# Side-chain swaps in an antibody Fv against a Rhizobiaceae beta/gamma crystallin domain protein

The target was the beta/gamma crystallin 'Greek key' domain-containing protein from Rhizobiaceae.

Target sequence (residues cited without a prefix): MKKTALLLSFALIASPAMAISRYNSQSMTCQSARAAIHNEGAVIFRYPSKRVPGMALYDRYVRNSRFCDGNKYAEWTRIPTKDNPSCRVLNCQNIDNLDGMILVPDNSL

Starting Fv (heavy chain H: and light chain L:, each numbered sequentially): VH: QVQLVQSGAEVKKPGASVKVSCKAFGYNFIRSEIHWVRQAPGQGLEWVGWIDPKTGDTNYAQKFQGRVTMTRDTSISTAYMELSRLRSDDTAVYYCARQSFSTNYFDIWGQGTMVTVSS VL: DIQMTQSPSSVSASVGDRVTIACRASESVEYELNWYQQRPGKAPQLLIYAASKLQSGVPSRFSGSGSGTDFTLTINSLQPEDFATYYCQQQYDSTVTFGGGTKLEIK

Structure prediction before any mutation:
């Protein structure tokens, strides 16, 4: 009697390191910038420094705290966009920055 | 105790300027925005603008653009709102309110400063 | 700017009544809608944030609902301390806008 063992091969897909998308925030509306963060989980925005002429700033912006490392949480900040110079988005900050908060806030886009 | 303490009541004539102060206690002043909201007698709440105490960046409601200046002195944890070319319809209670970077609402309000503009 | 319209502008009610206050935005604010209570001669105090979340220390007889453009604040079993003015507030765009307010008076 031939015993046929069906081996279910689980293909371990070695995912490449996912490249994070990079955007010029001043080429986007605030709504589209927020949508990109929501849909992708984390993005990099580039925009000019207000302080140093000719310098570009880059930073990573997230949907919620699940996209932050270790002892960090998603904190509100503002970035310049095409239609809104102070668009409200989230970026990861150390939980030590919480001022009098008992629980870590659950902020989300 | 987290609180905002505002300067006292002011009586002004039309055309003058007023500068209201808002001193913060019990929290890290540069970790929150300060918003200014006014309320004319018997009327609703009207947003004037905000300042980021860390950077000095401001955003003003269009109605007040060109007449309002918001400043701060981080060494004494104090925000200021100056309104120029006063009119009788600027008569209101002016509140400062904190919005922490951890929240999306005004969690602490000052006691209010009455500004009366009369001939 | 996003306009916020509250209704009714005033309501008379008795202790124990259920009251519903409406707030309508001229464009979607998603869930970025807060409710404040203001007692006479006092600064406003937060009741509800993110459309439906109760601030710490706010009694469970208060509830908020809605998203987009249409929002409600409901007070179940009115208490004497609930007679105040209520404001909705958005800050979805670059500005902050309040509703016109709803004055809740004792009947």
């Amino acid at each position: 009697m031939k015993k046929t063992a069906l081996l279910l091969s689980f293909a371990l897909i070695a995912s490449p390191a996912m490249a994070i998308s990079r955007y010029n925030s001043q080429s986007m509306t605030c709504q589209s910038a927020r949508a990109a963060i929501h849909n992708e989980g984390a993005v990099i925005f580039r925009y000019p420094s207000k302080r140093v002429p000719g310098m570009a700033l880059y930073d990573r912006y997230v949907r919620n705290s699940r996209f932050c490392d270790g002892n960090k949480y998603a904190e509100w900040t503002r970035i310049p966009t095409k239609d809104n110079p102070s668009c409200r988005v989230l970026n990861c900050q150390n939980i030590d920055n919480l001022d009098g908060m008992i629980l870590v806030p659950d902020n989300s886009l | 105790q987290v609180q905002l303490v505002q300067s006292g009541a002011e009586v002004k004539k039309p055309g003058a300027s007023v500068k209201v102060s808002c001193k913060a206690f019990g929290y890290n002043f540069i970790r929150s925005e300060i918003h200014w909201v006014r309320q004319a007698p018997g009327q609703g709440l009207e947003w004037v603008g905000w300042i980021d105490p860390k950077t000095g960046d401001t955003n003003y409601a269009q109605k007040f653009q060109g007449r309002v200046t918001m400043t701060r002195d981080t060494s004494i944890s104090t925000a200021y709102m100056e309104l120029s070319r006063l009119r009788s319809d600027d008569t209101a209670v002016y509140y400062c309110a904190r919005q922490s970077f951890s929240t999306n609402y005004f969690d602490i309000w000052g006691q209010g400063t009455m500004v009366t503009v009369s001939s | 700017d996003i306009q916020m319209t509250q209704s009714p502008s005033s309501v008379s009610a008795s202790v124990g009544d259920r009251v519903t206050i409406a707030c309508r935005a001229s464009e979607s604010v998603e869930y970025e809608l807060n409710w404040y209570q203001q007692r006479p001669g006092k600064a406003p105090q937060l009741l509800i944030y993110a459309a439906s979340k109760l601030q710490s220390g706010v009694p469970s007889r208060f509830s908020g609902s809605g998203s987009g453009t249409d929002f409600t604040l409901t007070i179940n079993s009115l208490q004497p301390e609930d007679f105040a003015t209520y404001y909705c507030q958005q800050q979805y765009d670059s500005t902050v806008t309040f509703g016109g307010g709803t004055k809740l008076e004792i009947k």

Every structure and every verdict on binding came from a computed prediction, not a measurement.

## Step 1: H:Asn104→Ser

There was reason to expect that H:Asn104→Ser made binding stronger than in the starting design. In CDR-H3, the asparagine had rested against the target's Trp76 and hydrogen-bonded to Arg88, whereas serine only grazed them. Since less contact gave a better result, the larger side chain may have been a cramped fit beside these bulky residues. The serine was carried forward.

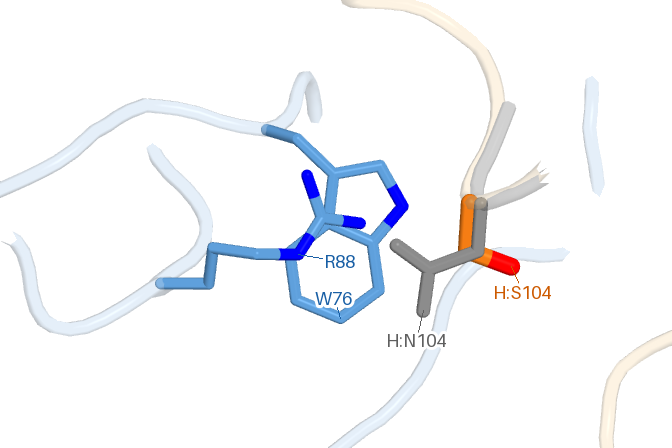
H:Asn104→Ser beside Trp76 and Arg88, with the old side chain in gray, the new one in orange and target residues in blue. These views use one predicted model apiece and draw its polar contacts as dashes; the discussion ignores those that don't recur across predictions.

## Step 2: L:Asp93→Gly

With L:Asp93→Gly, binding was predicted to be better than for the best design so far. This CDR-L3 position only brushed Asn84 before and after, but its neighbour L:Tyr92 gained a backbone hydrogen bond to that residue. Glycine allows backbone angles that other residues resist, and it may have let the loop settle against the target. This swap was also kept.

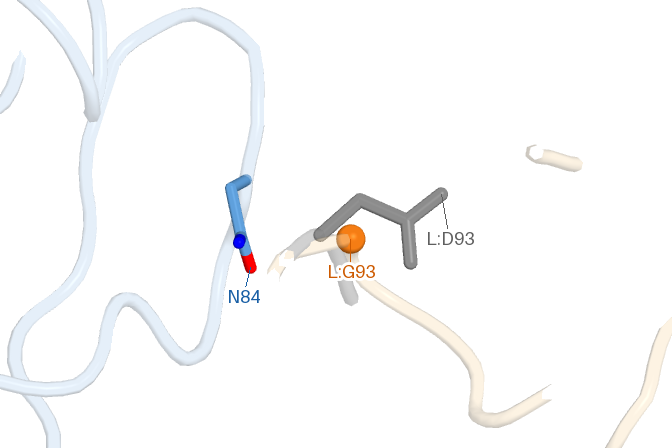
L:Asp93→Gly next to the target's Asn84.

## Step 3: H:Thr103→Tyr and L:Ser94→His

Together, H:Thr103→Tyr and L:Ser94→His made for a far worse predicted binder. The CDR-H3 threonine had lain at the fringe of Trp76 and Arg88, and the CDR-L3 serine had sat against Asn84. The variant could not be placed on the target with confidence, so there were no new contacts to interpret. Rings replacing small side chains might have crowded the interface, but neither swap could be singled out. Both were dropped.

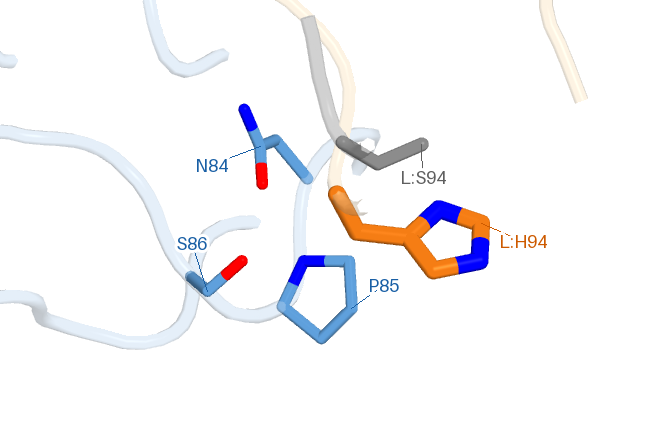
L:Ser94→His with the target's Asn84, Pro85 and Ser86.

## Step 4: H:Arg31→Tyr

Computed affinity after H:Arg31→Tyr stood far below that of the best design so far. The CDR-H1 arginine had formed a salt bridge with Glu75 and leaned on Asn97. Tyrosine kept the Asn97 contact but lost the bridge, the binder shifted on the target, and L:Ser94 came away from Asn84. The lost charge need not have been the cause, as a long, rigid phenol may simply have fitted poorly where arginine could bend. Arginine stayed.

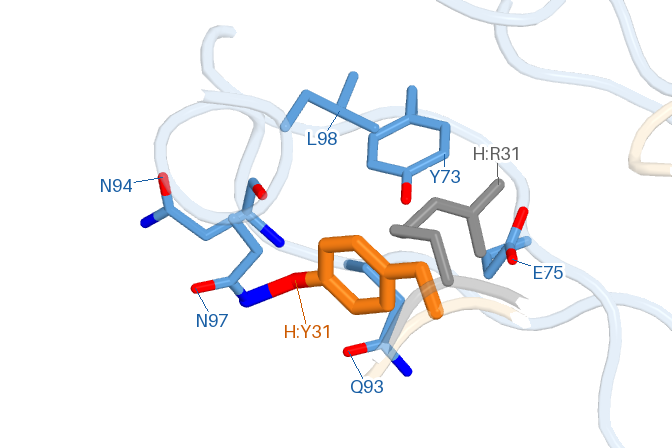
H:Arg31→Tyr among target residues including Glu75 and Asn97, with the old binder laid onto the new pose.

## Step 5: H:Phe101→Val

With H:Phe101→Val installed, the Fv was modelled as a roughly equivalent binder. Like phenylalanine, valine at this CDR-H3 position lay against Glu75 and made a main-chain hydrogen bond to the backbone of Trp76, which suggested that the ring was dispensable.

Elsewhere, H:Asp57 gained a salt bridge with Lys50, and H:Gln99 and H:Ser104 gained hydrogen bonds to Arg78 and Arg88 respectively, while L:Ser94 lost its packing against Asn84. These changes brought no net advantage, and phenylalanine was retained.

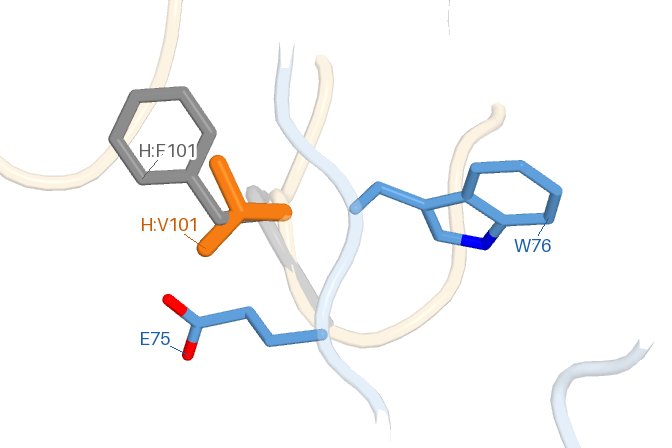
H:Phe101→Val alongside the target's Glu75 and Trp76.

## Step 6: H:Asn59→Gln and L:Gly93→Asn

The mutant carrying H:Asn59→Gln and L:Gly93→Asn was expected to bind less avidly than the best design so far. In CDR-H2, glutamine extended a glancing contact with Ser86 to Pro85, while L:Asn93 remained at the edge of Asn84. L:Tyr92 lost its backbone hydrogen bond to Asn84, L:Ser94 traded packing for a hydrogen bond there, and L:Lys53 gained a salt bridge with Asp106.

The rearrangement around Asn84 fitted the idea that CDR-L3 benefited from glycine, although the heavy-chain swap could have contributed to the decline. Neither was kept.

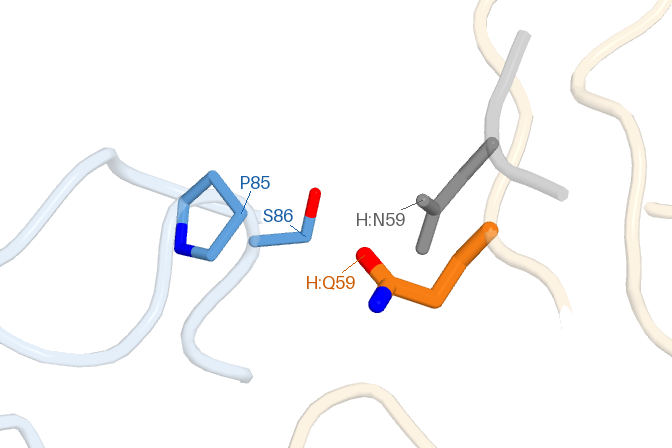
H:Asn59→Gln near the target's Pro85 and Ser86.

## Step 7: L:Glu32→Leu

There was reason to expect weaker binding from L:Glu32→Leu. The CDR-L1 glutamate had packed against Arg34, on a target helix, and formed salt bridges with both Arg34 and Arg88. Leucine lay against Trp76 and Arg88 instead, while H:Thr103 gained a backbone hydrogen bond to Arg88 and L:Ser94 met Pro85. Nonpolar packing apparently could not replace a negative charge between these arginines, and glutamate stayed.

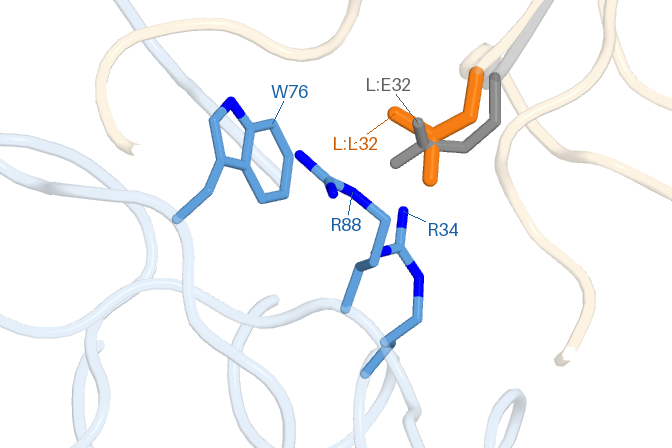
L:Glu32→Leu with the target's Arg34, Trp76 and Arg88.

## Step 8: L:Glu32→Asp

With L:Glu32→Asp, predicted binding was comparable to that of the best design so far. The shorter acid kept the salt bridge with Arg34 but gave up the packing against it and the bridge to Arg88. Set beside the leucine result, this pointed to charge pairing with Arg34 as the main job of the position. Aspartate offered no gain and was not adopted.

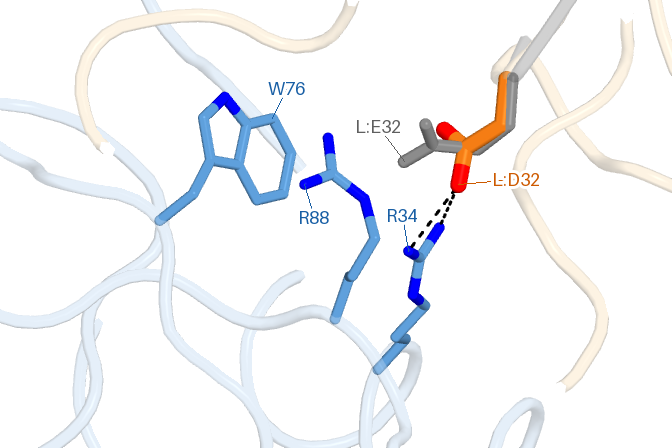
L:Glu32→Asp with the target's Arg34, Trp76 and Arg88.

## Step 9: H:Phe101→Gln

H:Phe101→Gln made for an essentially unchanged binder in the predictions. Glutamine preserved both the contact with Glu75 and the main-chain hydrogen bond to Trp76. Aromatic, branched and polar side chains had now served about equally, probably because this position held the target's strand chiefly through its backbone. Phenylalanine again remained.

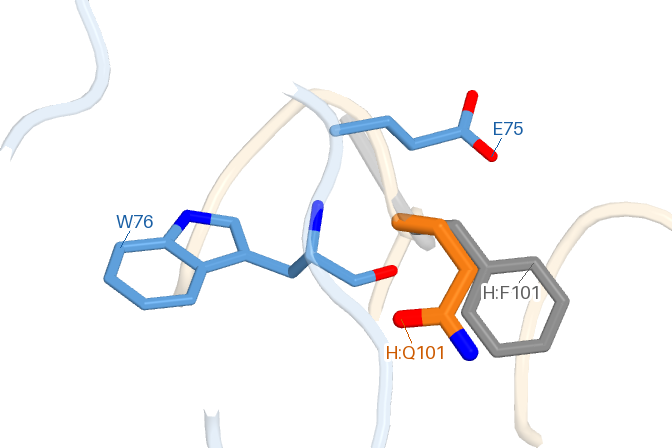
H:Phe101→Gln alongside the target's Glu75 and Trp76.

## Step 10: H:Asp52→Asn and H:Ser100→Met

Predicted affinity after H:Asp52→Asn and H:Ser100→Met stood above that of the best design so far. Neither position, in CDR-H2 and CDR-H3 respectively, made lasting contact with the target before or after, so the contacts did not explain the gain. Removing a charge or filling space within the Fv might have steadied the loops, but the two effects were not separated. Both swaps were carried forward, joining H:Ser104 and L:Gly93.

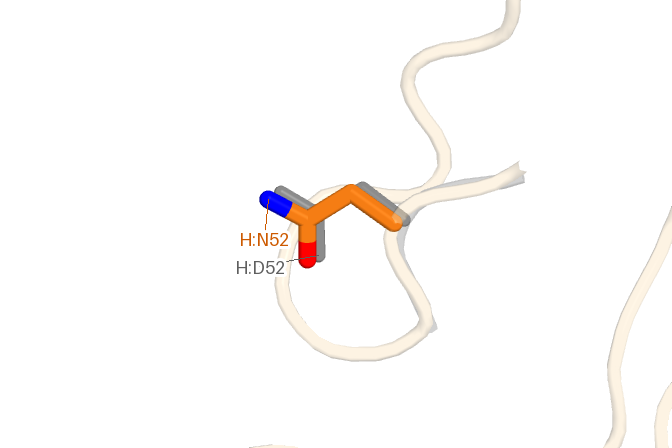
H:Asp52→Asn, with no target residue near enough to be drawn.

## Step 11: H:Arg31→Tyr and H:Ser102→Phe

With H:Arg31→Tyr and H:Ser102→Phe installed, the Fv was predicted to be a far inferior binder. In the best design so far, H:Arg31 no longer bridged to Glu75, but lay against Asn97 and hydrogen-bonded to its backbone. Tyrosine kept only the packing. In CDR-H3, H:Ser102 had nestled against Tyr73 and made a backbone hydrogen bond to Asn107, and phenylalanine exchanged both for contact with Met101 and Pro105 of the target.

The binder shifted, and L:Glu32 lost its packing against Arg34. Because tyrosine alone had already caused a shift and a large decline, the phenylalanine's share was unclear. Both were discarded.

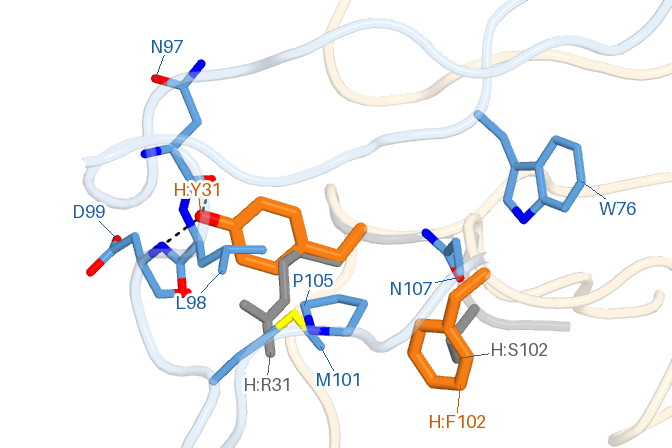
H:Ser102→Phe and H:Arg31→Tyr near the target's Asn97, Met101, Pro105 and Asn107, with the old binder laid onto the new pose.

## Step 12: H:Arg31→Gln and H:Ser102→Trp

The mutant combining H:Arg31→Gln and H:Ser102→Trp was expected to bind far less avidly than the best design so far. Glutamine reproduced arginine's contacts with Asn97. Tryptophan kept serine's contacts with Tyr73 and Asn107 and added the target's Leu98, Met101 and Pro105. Nothing in these contacts accounted for so large a drop. Strain from housing the indole was plausible, but a cost from glutamine could not be excluded, and neither swap was kept.

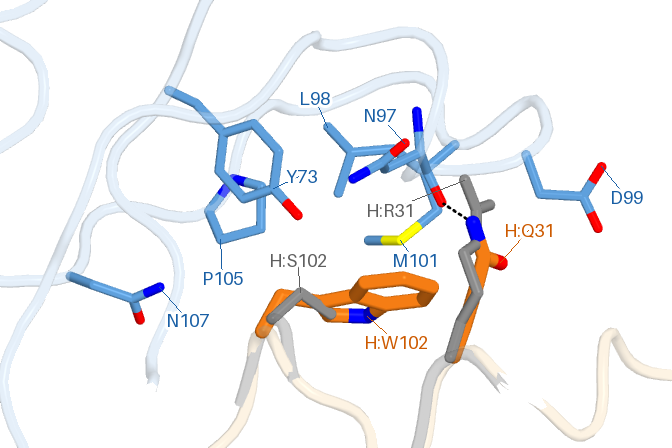
H:Ser102→Trp and H:Arg31→Gln among target residues including Tyr73, Asn97, Leu98, Met101 and Pro105.

## Step 13: L:Glu30→Asp and L:Gly93→Thr

There was reason to expect that L:Glu30→Asp with L:Gly93→Thr weakened binding. The CDR-L1 glutamate had formed a salt bridge with Arg34, whereas aspartate, a methylene shorter, made no persistent contact. Threonine only skimmed Asn84 and Arg88. L:Glu32 lost its packing against Arg34, L:Ser94 switched from packing to hydrogen bonding with Asn84, and H:Ser104 gained hydrogen bonds to Trp76 and Arg88.

Either the acid's shorter reach or the loss of glycine could have been responsible. The pair was set aside.

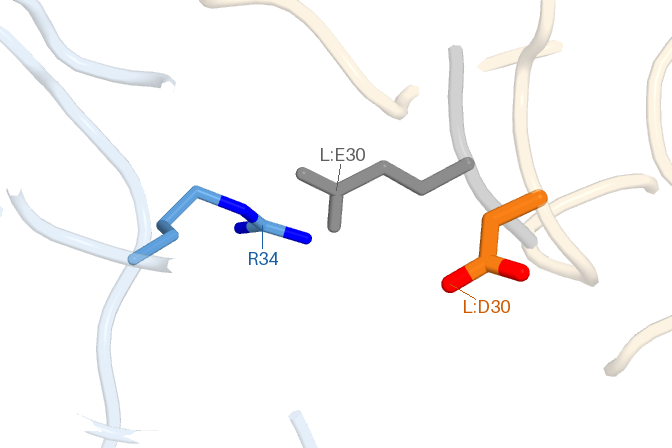
L:Glu30→Asp and the target's Arg34.

## Step 14: H:Ser104→Ile

With H:Ser104→Ile, modelled binding was poorer. Isoleucine pressed against Trp76 and Arg88, which serine had scarcely reached, and L:Glu32 lost its packing against Arg34. Both polar asparagine and nonpolar isoleucine had now made fuller contact here and fared worse than serine, suggesting that size mattered more than polarity. Serine stayed.

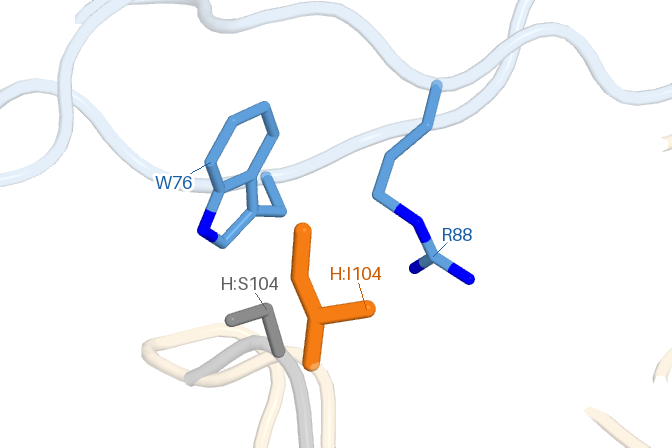
H:Ser104→Ile beside the target's Trp76 and Arg88.

## Step 15: H:Gly56→His

H:Gly56→His made for a binder of about the same predicted strength. Neither residue at this CDR-H2 position engaged the target consistently, so the added ring presumably lay clear of the interface. Glycine was retained.

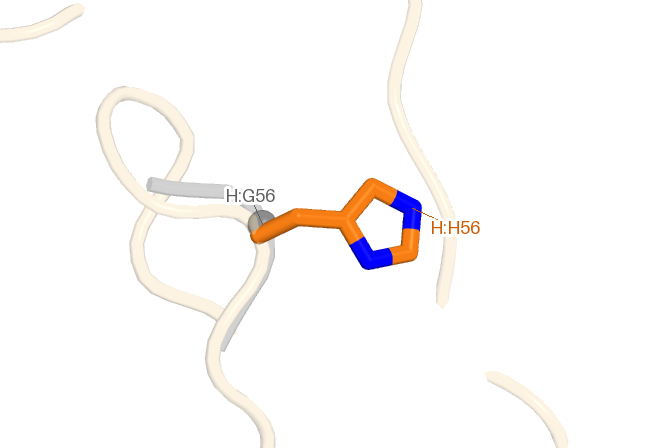
H:Gly56→His, with no target residue close enough to be shown.

## Step 16: H:Arg31→His and H:Thr103→Val

Computed affinity after H:Arg31→His and H:Thr103→Val stood about level with that of the best design so far. Histidine kept the packing against Asn97 and the hydrogen bond to its backbone, and also touched and hydrogen-bonded to Asp99. Where threonine had only grazed Trp76 and Arg88, valine made a backbone hydrogen bond to Arg88, and H:Ser104 gained hydrogen bonds to both target residues.

A compact hydrogen-bond donor thus seemed able to stand in for arginine, although one swap might have offset a cost from the other. Neither was adopted.

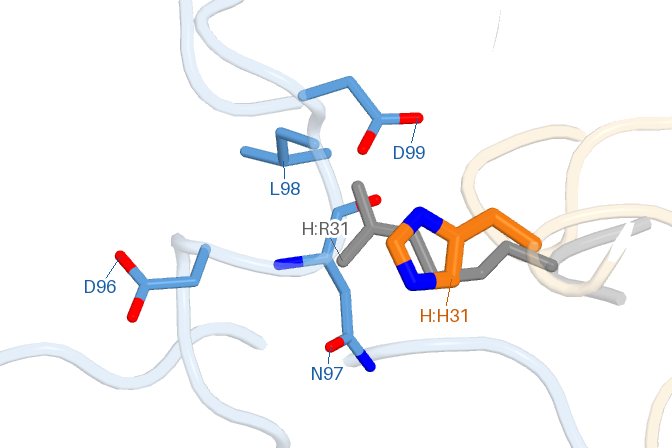
H:Arg31→His with the target's Asp96, Asn97, Leu98 and Asp99.

## Step 17: H:Glu33→Gln

With H:Glu33→Gln installed, the Fv was predicted to be a greatly inferior binder. The CDR-H1 glutamate had formed a salt bridge with Arg78, on a target strand, and the variant yielded no reliable binding arrangement. Glutamine has nearly the same shape but no charge, so the ion pair was probably an anchor for the interface. Glutamate was kept.

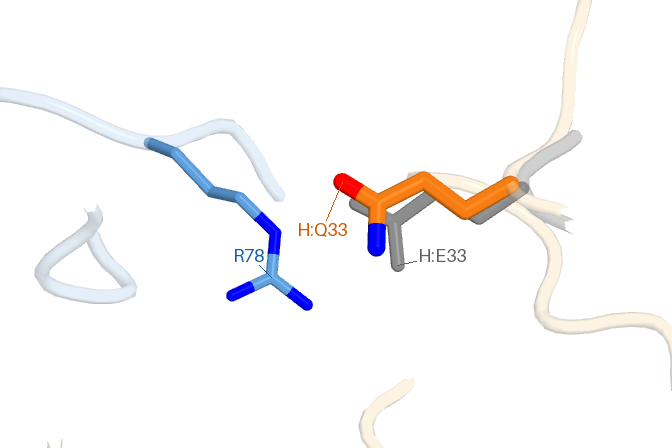
H:Glu33→Gln by the target's Arg78, with the variant laid onto the earlier design's pose.

## The design with H:Asp52→Asn, H:Ser100→Met, H:Asn104→Ser and L:Asp93→Gly

The best design overall was the one from step 10. Its predicted binding ranked far above that of the start, and its interface was modelled with confidence.

Final sequence: VH: QVQLVQSGAEVKKPGASVKVSCKAFGYNFIRSEIHWVRQAPGQGLEWVGWINPKTGDTNYAQKFQGRVTMTRDTSISTAYMELSRLRSDDTAVYYCARQMFSTSYFDIWGQGTMVTVSS VL: DIQMTQSPSSVSASVGDRVTIACRASESVEYELNWYQQRPGKAPQLLIYAASKLQSGVPSRFSGSGSGTDFTLTINSLQPEDFATYYCQQQYGSTVTFGGGTKLEIK

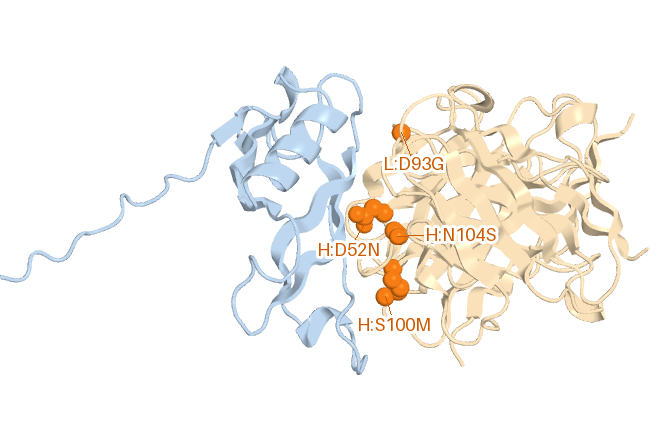
The whole final complex, with the target in pale blue, the binder in pale orange and side chains that differ from the start as orange spheres.

## What this target wants from a binder

The predictions favored acids facing the target's arginines. The clearest case was H:Glu33 opposite Arg78, against which H:Trp50 also packed. At Arg34, L:Glu32 could be either acid, whereas L:Glu30 appeared to need its full length, on the evidence of a paired swap. H:Phe101 bonded to Trp76 through its backbone and accepted quite different side chains. Opposite Asn97, H:Arg31 served well, with histidine a possible alternative. The final interface also set H:Thr55 against Arg51, L:Lys53 against the backbone of Asp106, L:Tyr92 against Gln31 and Arg34, and L:Ser94 against Asn84, though none of these was varied alone.

Around these contacts, the predictions favored small residues: H:Ser104, L:Gly93 and, less certainly, H:Ser102 against Tyr73. They also favored H:Asn52 and H:Met100 as a pair, without steady target contact from either. They disfavored neutralizing H:Glu33 or L:Glu32, replacing H:Arg31 with tyrosine and enlarging H:Ser104. Rings in place of H:Ser102, H:Thr103 or L:Ser94 appeared only in double swaps, all of which fared far worse. Added contact was a poor guide to predicted affinity, and matching charges while avoiding crowding was a better one.